Our target was a STAS domain-containing protein from Chloroflexota. The site was a largely helical surface, with exposed hydrophobic side chains, a few charged ones and a short loop alongside.

Here is the target sequence: MIVAALAIHHSRRMNMDLVQTSQMQGNVPVTVFHIQDRINLSNYKLMEDAAKQAYENGTRDLVIDLSKTDSLTSIGIRALVAIYKLLGTDGGKHLKLAGVIPPMREMFNVAGITGFIEIYDTVDEAVASF

And here is the starting minibinder, 77 residues long: MTFEELLATMPPEEQKRTKKAVKMLRRQIQLILEGYTFEEAAEIEVAEDAAAGDGPMSDSEDTDVVDRLFRKFKARA

This is the structural model for those sequences.
């Protein structure tokens, strides 16, 4: 109940904002990035910078919700890998993805990131997996 | 549809460019995992492309291999 109320409180959307952040409580506290648009050369740093700031503010476990992301470029994939590297793997995997549409999952497989970045159908499943 | 099946639908010259671009993407990812920065990995890529006789690769949306392949997967899904 409290998690749902906090998520609603944080879910105000702006068309110009790439990253909408919420906090969820699973087995551990989890920061969730809801990506609002495609990820490309013009905006990938916004996602990286959001992750760096969350990490500096104490985030250790992060889910990136890509359910609204209908396009990305190679720089977007590299940005996801950089965030994976930032969070590290001490104590397990700290970056997980959710809501990845099937063609994008194929692209992640072609890039080879599915071998080390976990992907879940939903944000709730990803949060529960920590 | 697998990546190999999708490649087979392309003209031979596009297949060659696509395979090279995917190999380079995978290499960039491996370099980042090893601790290189974006800038360092990009410099290594430029140096390796020059040694192989290829021109530098553009990372713009219009020529990006990931975006191009993603559109193709989407059209066939």
């Amino acid at each position: 109940m409290i998690v749902a109320a906090l998520a609603i409180h944080h879910s105000r959307r702006m068309n110009m904002d790439l990253v909408q952040t919420s906090q969820m409580q699973g087995n551990v506290p989890v920061t969730v990035f809801h990506i609002q648009d495609r990820i490309n050369l013009s905006n990938y740093k916004l996602m990286e910078d959001a992750a760096k700031q969350a990490y500096e503010n104490g985030t250790r476990d992060l889910v990136i919700d890509l359910s609204k992301t209908d396009s990305l470029t190679s720089i977007g994939i590299r940005a996801l890998v950089a965030i994976y590297k930032l969070l590290g793997t001490d104590g397990g995997k700290h970056l997980k993805l959710a809501g990845v549409i099937p063609p994008m999952r194929e692209m992640f497989n072609v890039a080879g990131i599915t071998g080390f970045i976990e992907i879940y159908d939903t944000v709730d499943e990803a949060v529960a997996s920590f | 549809m697998t990546f190999e099946e999708l490649l087979a639908t392309m003209p031979p010259e596009e297949q060659k460019r696509t395979k090279k671009a995917v190999k380079m993407l995978r290499r960039q990812i491996q370099l980042i995992l090893e601790g290189y920065t974006f800038e360092e990995a990009a410099e290594i890529e430029v140096a390796e492309d020059a040694a192989a006789g290829d021109g530098p690769m553009s990372d713009s949306e219009d020529t990006d291999v990931v975006d191009r392949l993603f559109r193709k997967f989407k059209a066939r899904a």

Every structure and binding outcome I describe was computed, and none was measured.

At the start, the binder's second helix lay across target Arg78, Val81, Val110 and Ala111. Its third helix reached target Tyr44 and Ile75, and its fourth covered target Pro103, Met107 and the loop leading to Ser74. Each mutant was built on the best design so far, the current lead, and compared with it.

We began with Arg26 to Pro, which appeared in the model to impair binding severely. From the binder's second helix, the arginine had hydrogen-bonded to the backbone of target Val110 and touched Ala111. The mutant could not be placed reliably, perhaps because proline both forfeits that bond and disrupts helices.

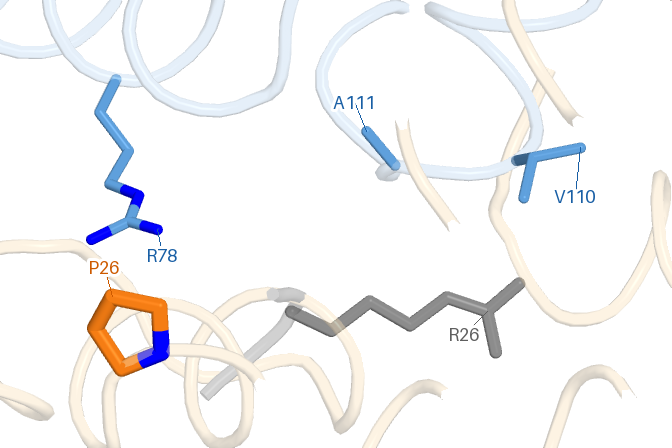
Arg26 to Pro, laid onto the earlier pose near target Arg78, Val110 and Ala111, with the old side chain gray, the new one orange and target residues blue. Each close-up shows one of several predicted models, with close polar atoms joined by dashes; the text goes by what most predictions agree on, which may be fewer bonds.

For Phe38 to Ile, predicted affinity improved. In the third helix, isoleucine kept the ring's contacts with target Tyr44, Ile75 and Arg78 and added Ala79 and Ala82, while binder Glu39 gained bonds to target Tyr44 and Lys45. A compact, branched side chain probably seated better here. This became the current lead.

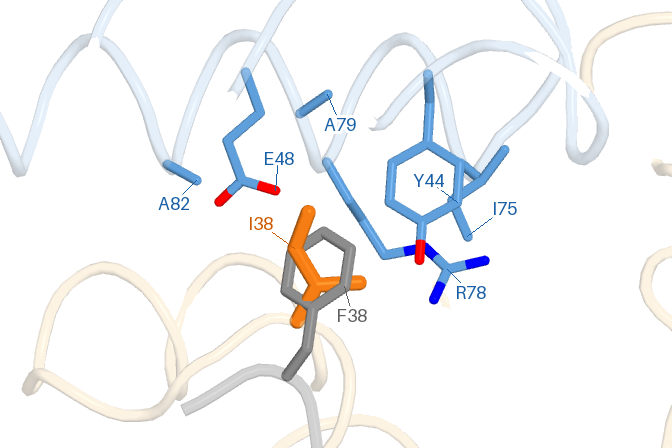
Phe38 to Ile, among target Tyr44, Ile75, Arg78, Ala79 and Ala82.

With Ile32 to Tyr, the binder was predicted to hold the target far less firmly. This second-helix isoleucine had rested against target Arg78, Val81 and Ala82. Tyrosine kept only Val81, though its backbone bonded to target Lys85. The ring was likely too bulky.

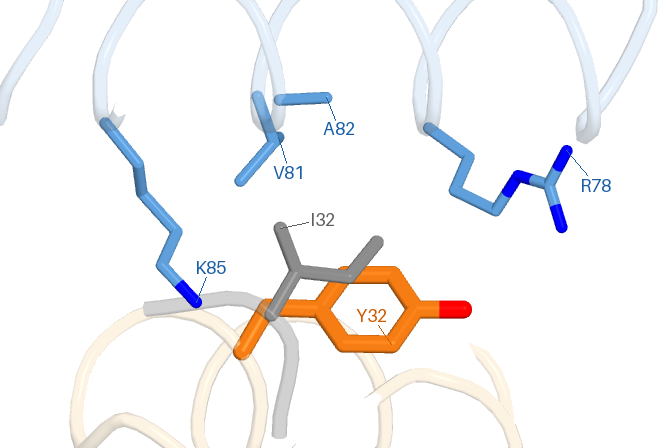
Ile32 to Tyr, beside target Arg78, Val81, Ala82 and Lys85.

Applied to the current lead, Ile38 to Trp disfavored modeled binding. Tryptophan touched target Arg78 and Val81 but gave up Tyr44, Ile75, Ala79 and Ala82, suggesting that it could not fit where isoleucine had settled.

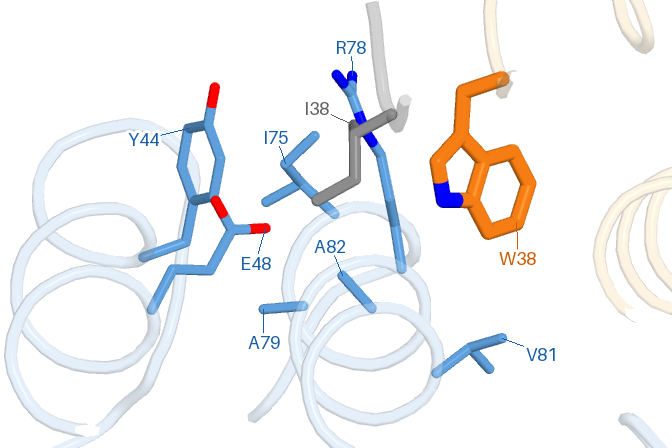
Ile38 to Trp, with target Tyr44, Ile75, Arg78 and Val81.

The Ile32 to Met mutant showed essentially unchanged predicted binding. Methionine met the same target residues, Arg78, Val81 and Ala82, so a flexible hydrophobic chain seemed an adequate substitute. The current lead kept its isoleucine.

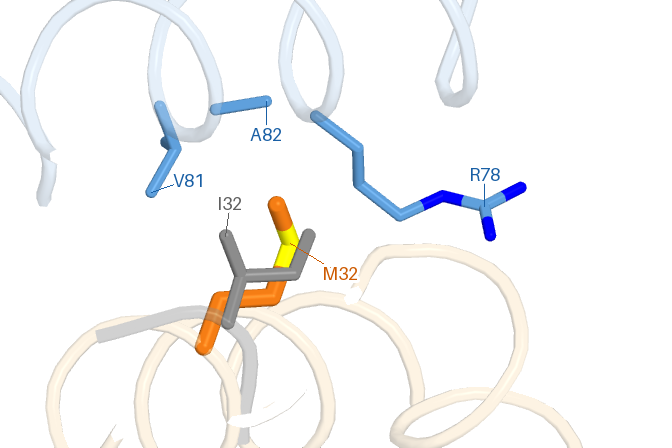
Ile32 to Met, against target Arg78, Val81 and Ala82.

For the mutant combining Phe3 to Tyr, Asp59 to Gln and Arg71 to Glu, computed affinity stayed level. In the first helix, tyrosine touched target Val110 as phenylalanine had. In the fourth, Gln59 lost the salt bridge to target Arg78, and binder position 71 made no lasting contact either way. The bridge seemed dispensable in this combination, and none of the swaps was kept.

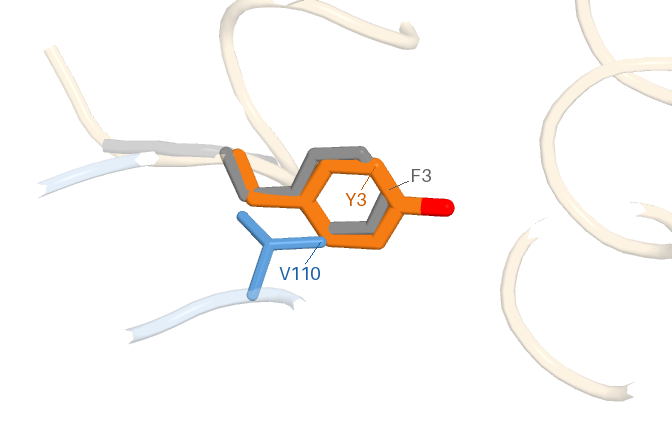
Phe3 to Tyr, next to target Val110.

Next came Ile38 to Ala, Leu69 to Met and Phe70 to Tyr, which together appeared to impair modeled binding. Alanine lost all of isoleucine's steady contacts. In the fourth helix, Met69 still touched target Met107, and Tyr70 kept the ring's contacts while bonding to the backbone of target Asp70. The truncation was a plausible cause, but was never tested alone.

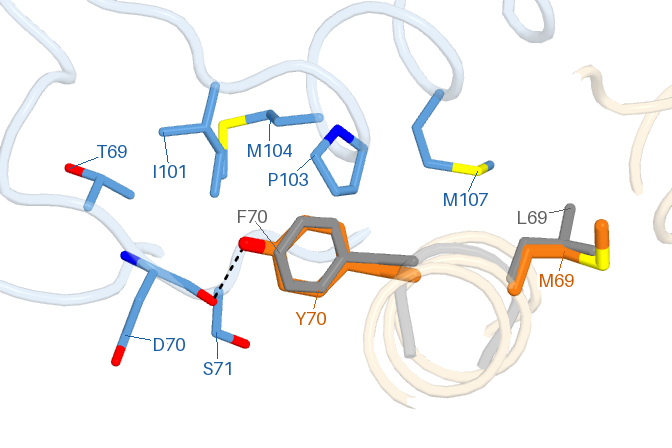
Phe70 to Tyr and Leu69 to Met, near target Asp70, Pro103 and Met107.

For Arg26 to Met, Ile29 to Gln and Ile32 to Val, predicted affinity was badly compromised, and no reliable pose emerged. These second-helix positions had supplied the bond to target Val110 and hydrophobic contacts around Val81, Ala82 and Ile113. Glutamine may have been too polar for that patch, though any of the swaps could have contributed.

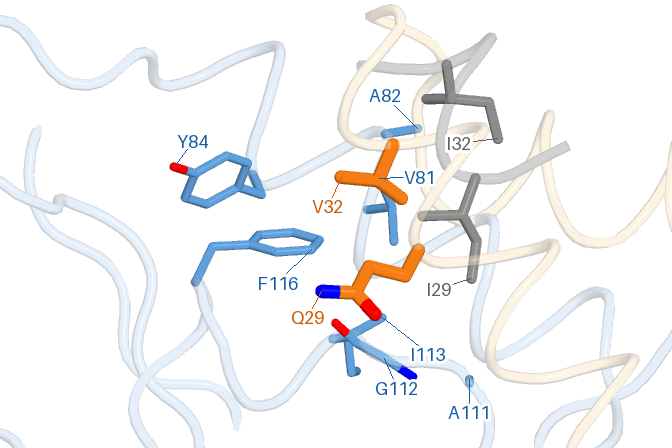
Ile29 to Gln and Ile32 to Val, laid onto the earlier pose near target Val81, Ala82 and Ile113.

With Asp64 to Tyr, Phe73 to His and Lys74 to Tyr, the modeled binder held the target less firmly. Along its fourth helix, Tyr64 lost aspartate's hydrogen bonds to target Ser74. His73 only grazed target Pro103, where phenylalanine had also covered Glu106 and Met107, and Tyr74 kept lysine's contact with that proline. Both polar and hydrophobic losses may have mattered.

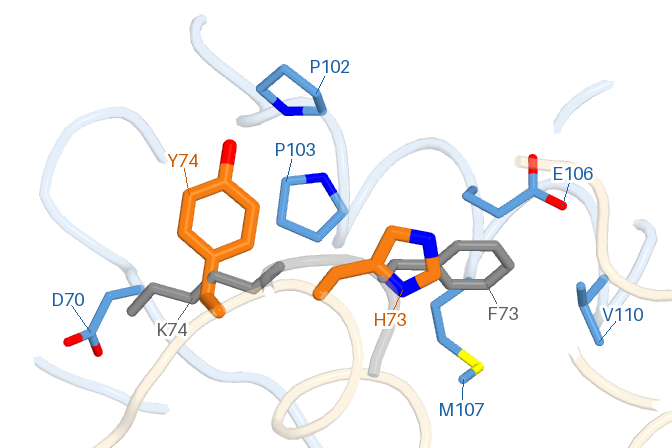
Phe73 to His and Lys74 to Tyr, around target Pro103, Glu106 and Met107.

On the current lead, Val22 to Phe was predicted to be neutral for binding. Either side chain touched target Val110 from the second helix, so the extra bulk seemed tolerated without adding much. Valine stayed.

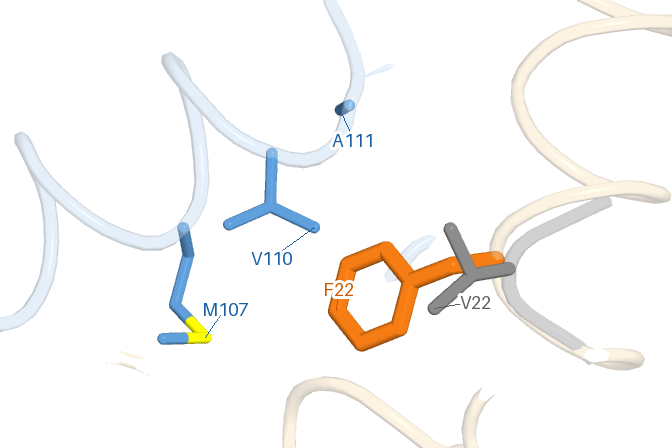
Val22 to Phe, near target Met107, Val110 and Ala111.

The Gln28 to Tyr mutant showed reduced binding in the model. Glutamine, in the second helix, had hydrogen-bonded to target Arg78. Tyrosine lay against Arg78 and Val81 without that bond, and binder Ile32 lost touch with the arginine. The added surface apparently did not repay those losses.

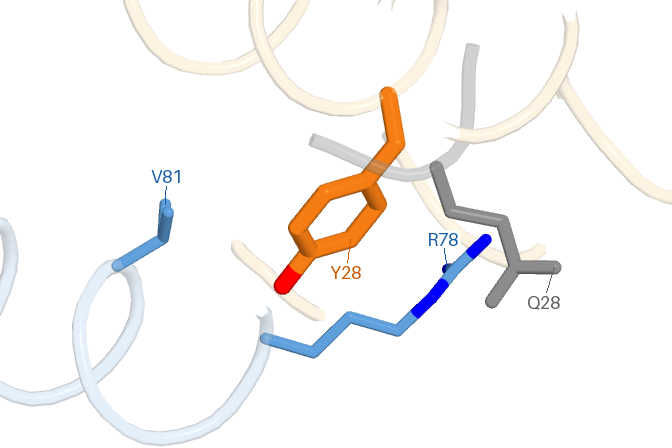
Gln28 to Tyr, beside target Arg78 and Val81.

For Val66 to Pro, expected affinity fell. Valine had nestled among target Leu72, Thr73, Ser74, Ile77 and Met107, whereas proline reached only Ser74 and Met107. Binder Phe70 also lost target Met107, consistent with proline distorting the fourth helix.

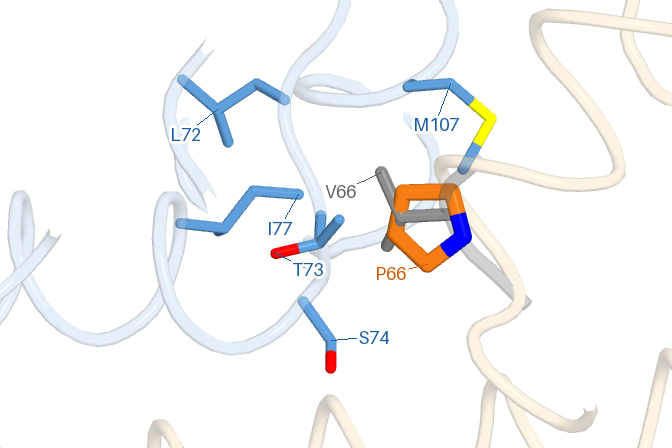
Val66 to Pro, among target Leu72, Thr73, Ser74, Ile77 and Met107.

Phe73 to Leu was modeled next, and it appeared to enhance binding. Leucine touched the same target residues, Pro103, Glu106 and Met107, so its own contacts did not explain the gain. New hydrogen bonds, from the backbone of binder Phe3 to target Glu106 and from binder Lys74 to the backbone of target Asp70, may have helped. This became the current lead.

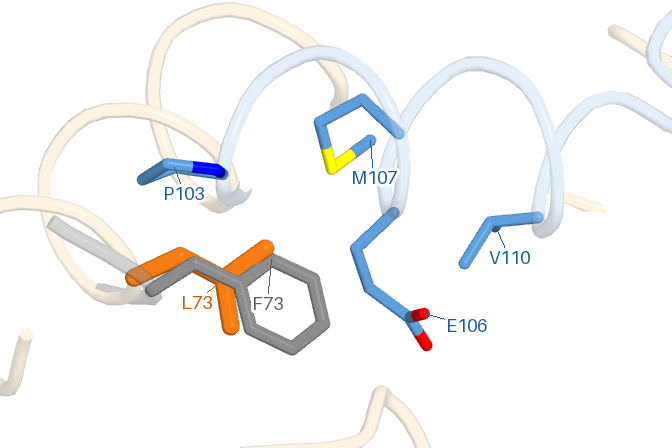
Phe73 to Leu, against target Pro103, Glu106 and Met107.

For Ile32 to Phe, computed affinity was compromised. The ring kept target Val81 and Ala82 but lost Arg78, and binder Leu25 and Ile29 shed contacts too. As with tyrosine, a backbone bond to target Lys85 appeared, yet the ring probably crowded the helix out of position.

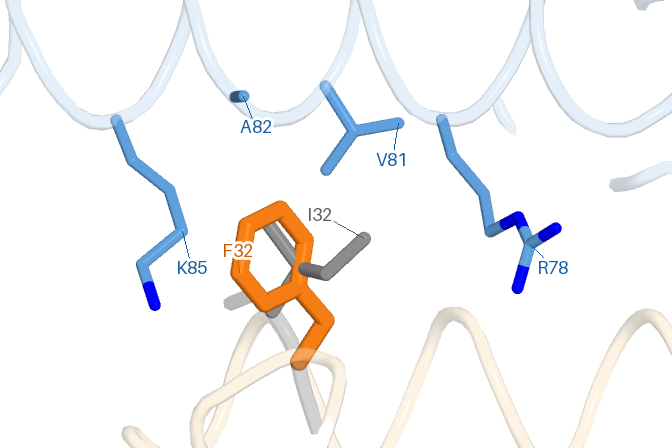
Ile32 to Phe, with target Arg78, Val81, Ala82 and Lys85.

With Glu45 to Ala, Asp62 to Gln and Leu73 back to Phe, the binder was predicted to hold the target more firmly. Position 45, in its third helix, made no steady contact before or after. In the fourth, Gln62 gained a hydrogen bond to target Ser74, neighboring Thr63 bonded to target Arg78, and Phe73 added target Val110 to leucine's contacts. No single swap could take the credit, especially as leucine had earlier beaten phenylalanine. All three entered the current lead.

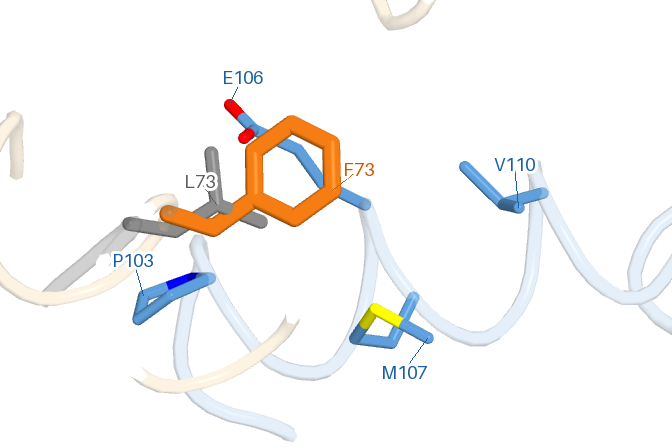
Leu73 to Phe, near target Pro103, Glu106, Met107 and Val110.

Applied to that lead, Ile32 to Thr disfavored predicted binding. Threonine kept target Val81 and Ala82 but lost Arg78, as did binder Thr63. It was probably too small and polar to replace isoleucine.

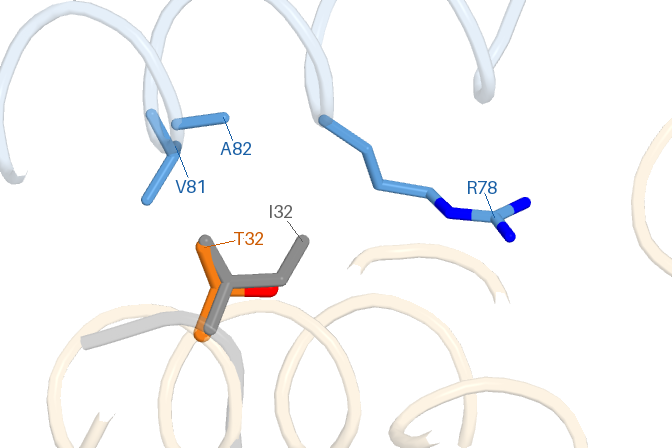
Ile32 to Thr, beside target Arg78, Val81 and Ala82.

The mutant with Gly35 to Ser, Ile38 to Asn and Phe70 to Arg showed reduced computed binding. Binder position 35, in a loop, still just brushed target Lys85. Asn38 hydrogen-bonded to target Glu48, Arg78 and the Ile75 backbone but lost Ala79 and Ala82. Arg70 bonded to the backbone of target Asp70 but lost Pro103 and Met104. Polar bonds seemed a poor exchange for hydrophobic contact.

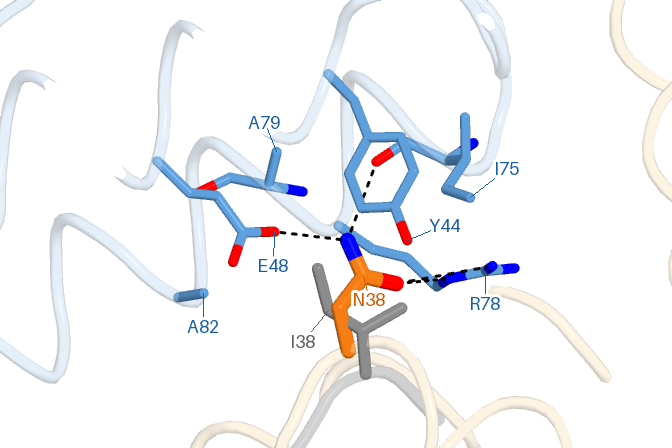
Ile38 to Asn, among target Tyr44, Glu48, Ile75 and Arg78.

For Gln28 to Glu, Thr63 to Ser and Lys74 to Phe, predicted affinity fell. Glu28 formed a salt bridge with target Arg78, while Ser63 kept its bond to that arginine but lost target Ser74. Phe74 traded the hydrogen bond to target Asp70 for broad contact around Pro103 and Met107. The contacts gave no clear explanation, although binder Gln62 and Leu69 also lost their partners.

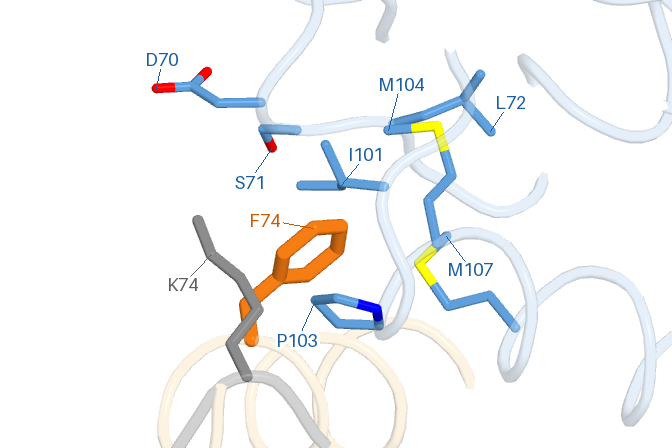
Lys74 to Phe, around target Asp70, Ile101, Pro103 and Met107.

The best design overall therefore carried Phe38 to Ile, Glu45 to Ala and Asp62 to Gln, with phenylalanine restored at position 73. Its predicted binding was far better than the start's, and its interface was modeled with confidence.

Here is its sequence: MTFEELLATMPPEEQKRTKKAVKMLRRQIQLILEGYTIEEAAEIAVAEDAAAGDGPMSDSEQTDVVDRLFRKFKARA

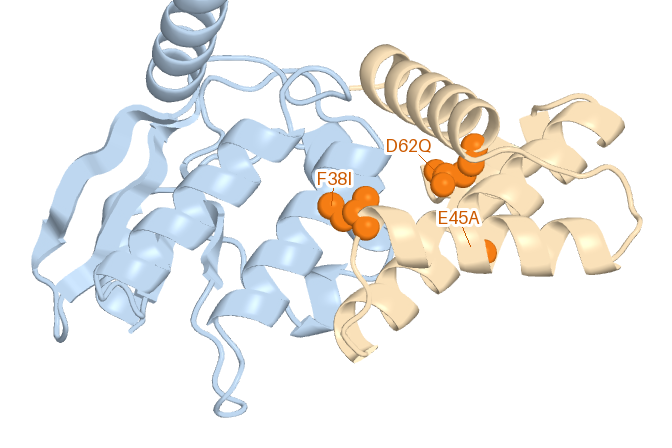
The final complex, with the target pale blue, the binder pale orange and side chains that differ from the start as orange spheres.

So what did this target want from a binder? The predictions favored medium-sized aliphatic side chains facing target Arg78 and Ala82: isoleucine at binder position 38, and isoleucine or methionine at 32. Around target Pro103 and Met107, they favored designs with a hydrophobic fourth helix, carrying Phe70 and either leucine or phenylalanine at 73. The best design also kept Ile29 against target Val81, and placed hydrogen bonds from binder Arg26, Gln28 and Gln62 around these patches.

The predictions argued against aromatic rings at binder positions 28, 32 and 38, threonine at 32, and proline at helical positions 26 and 66. Small or polar residues at 38 also fared poorly, though they were tried only alongside other swaps.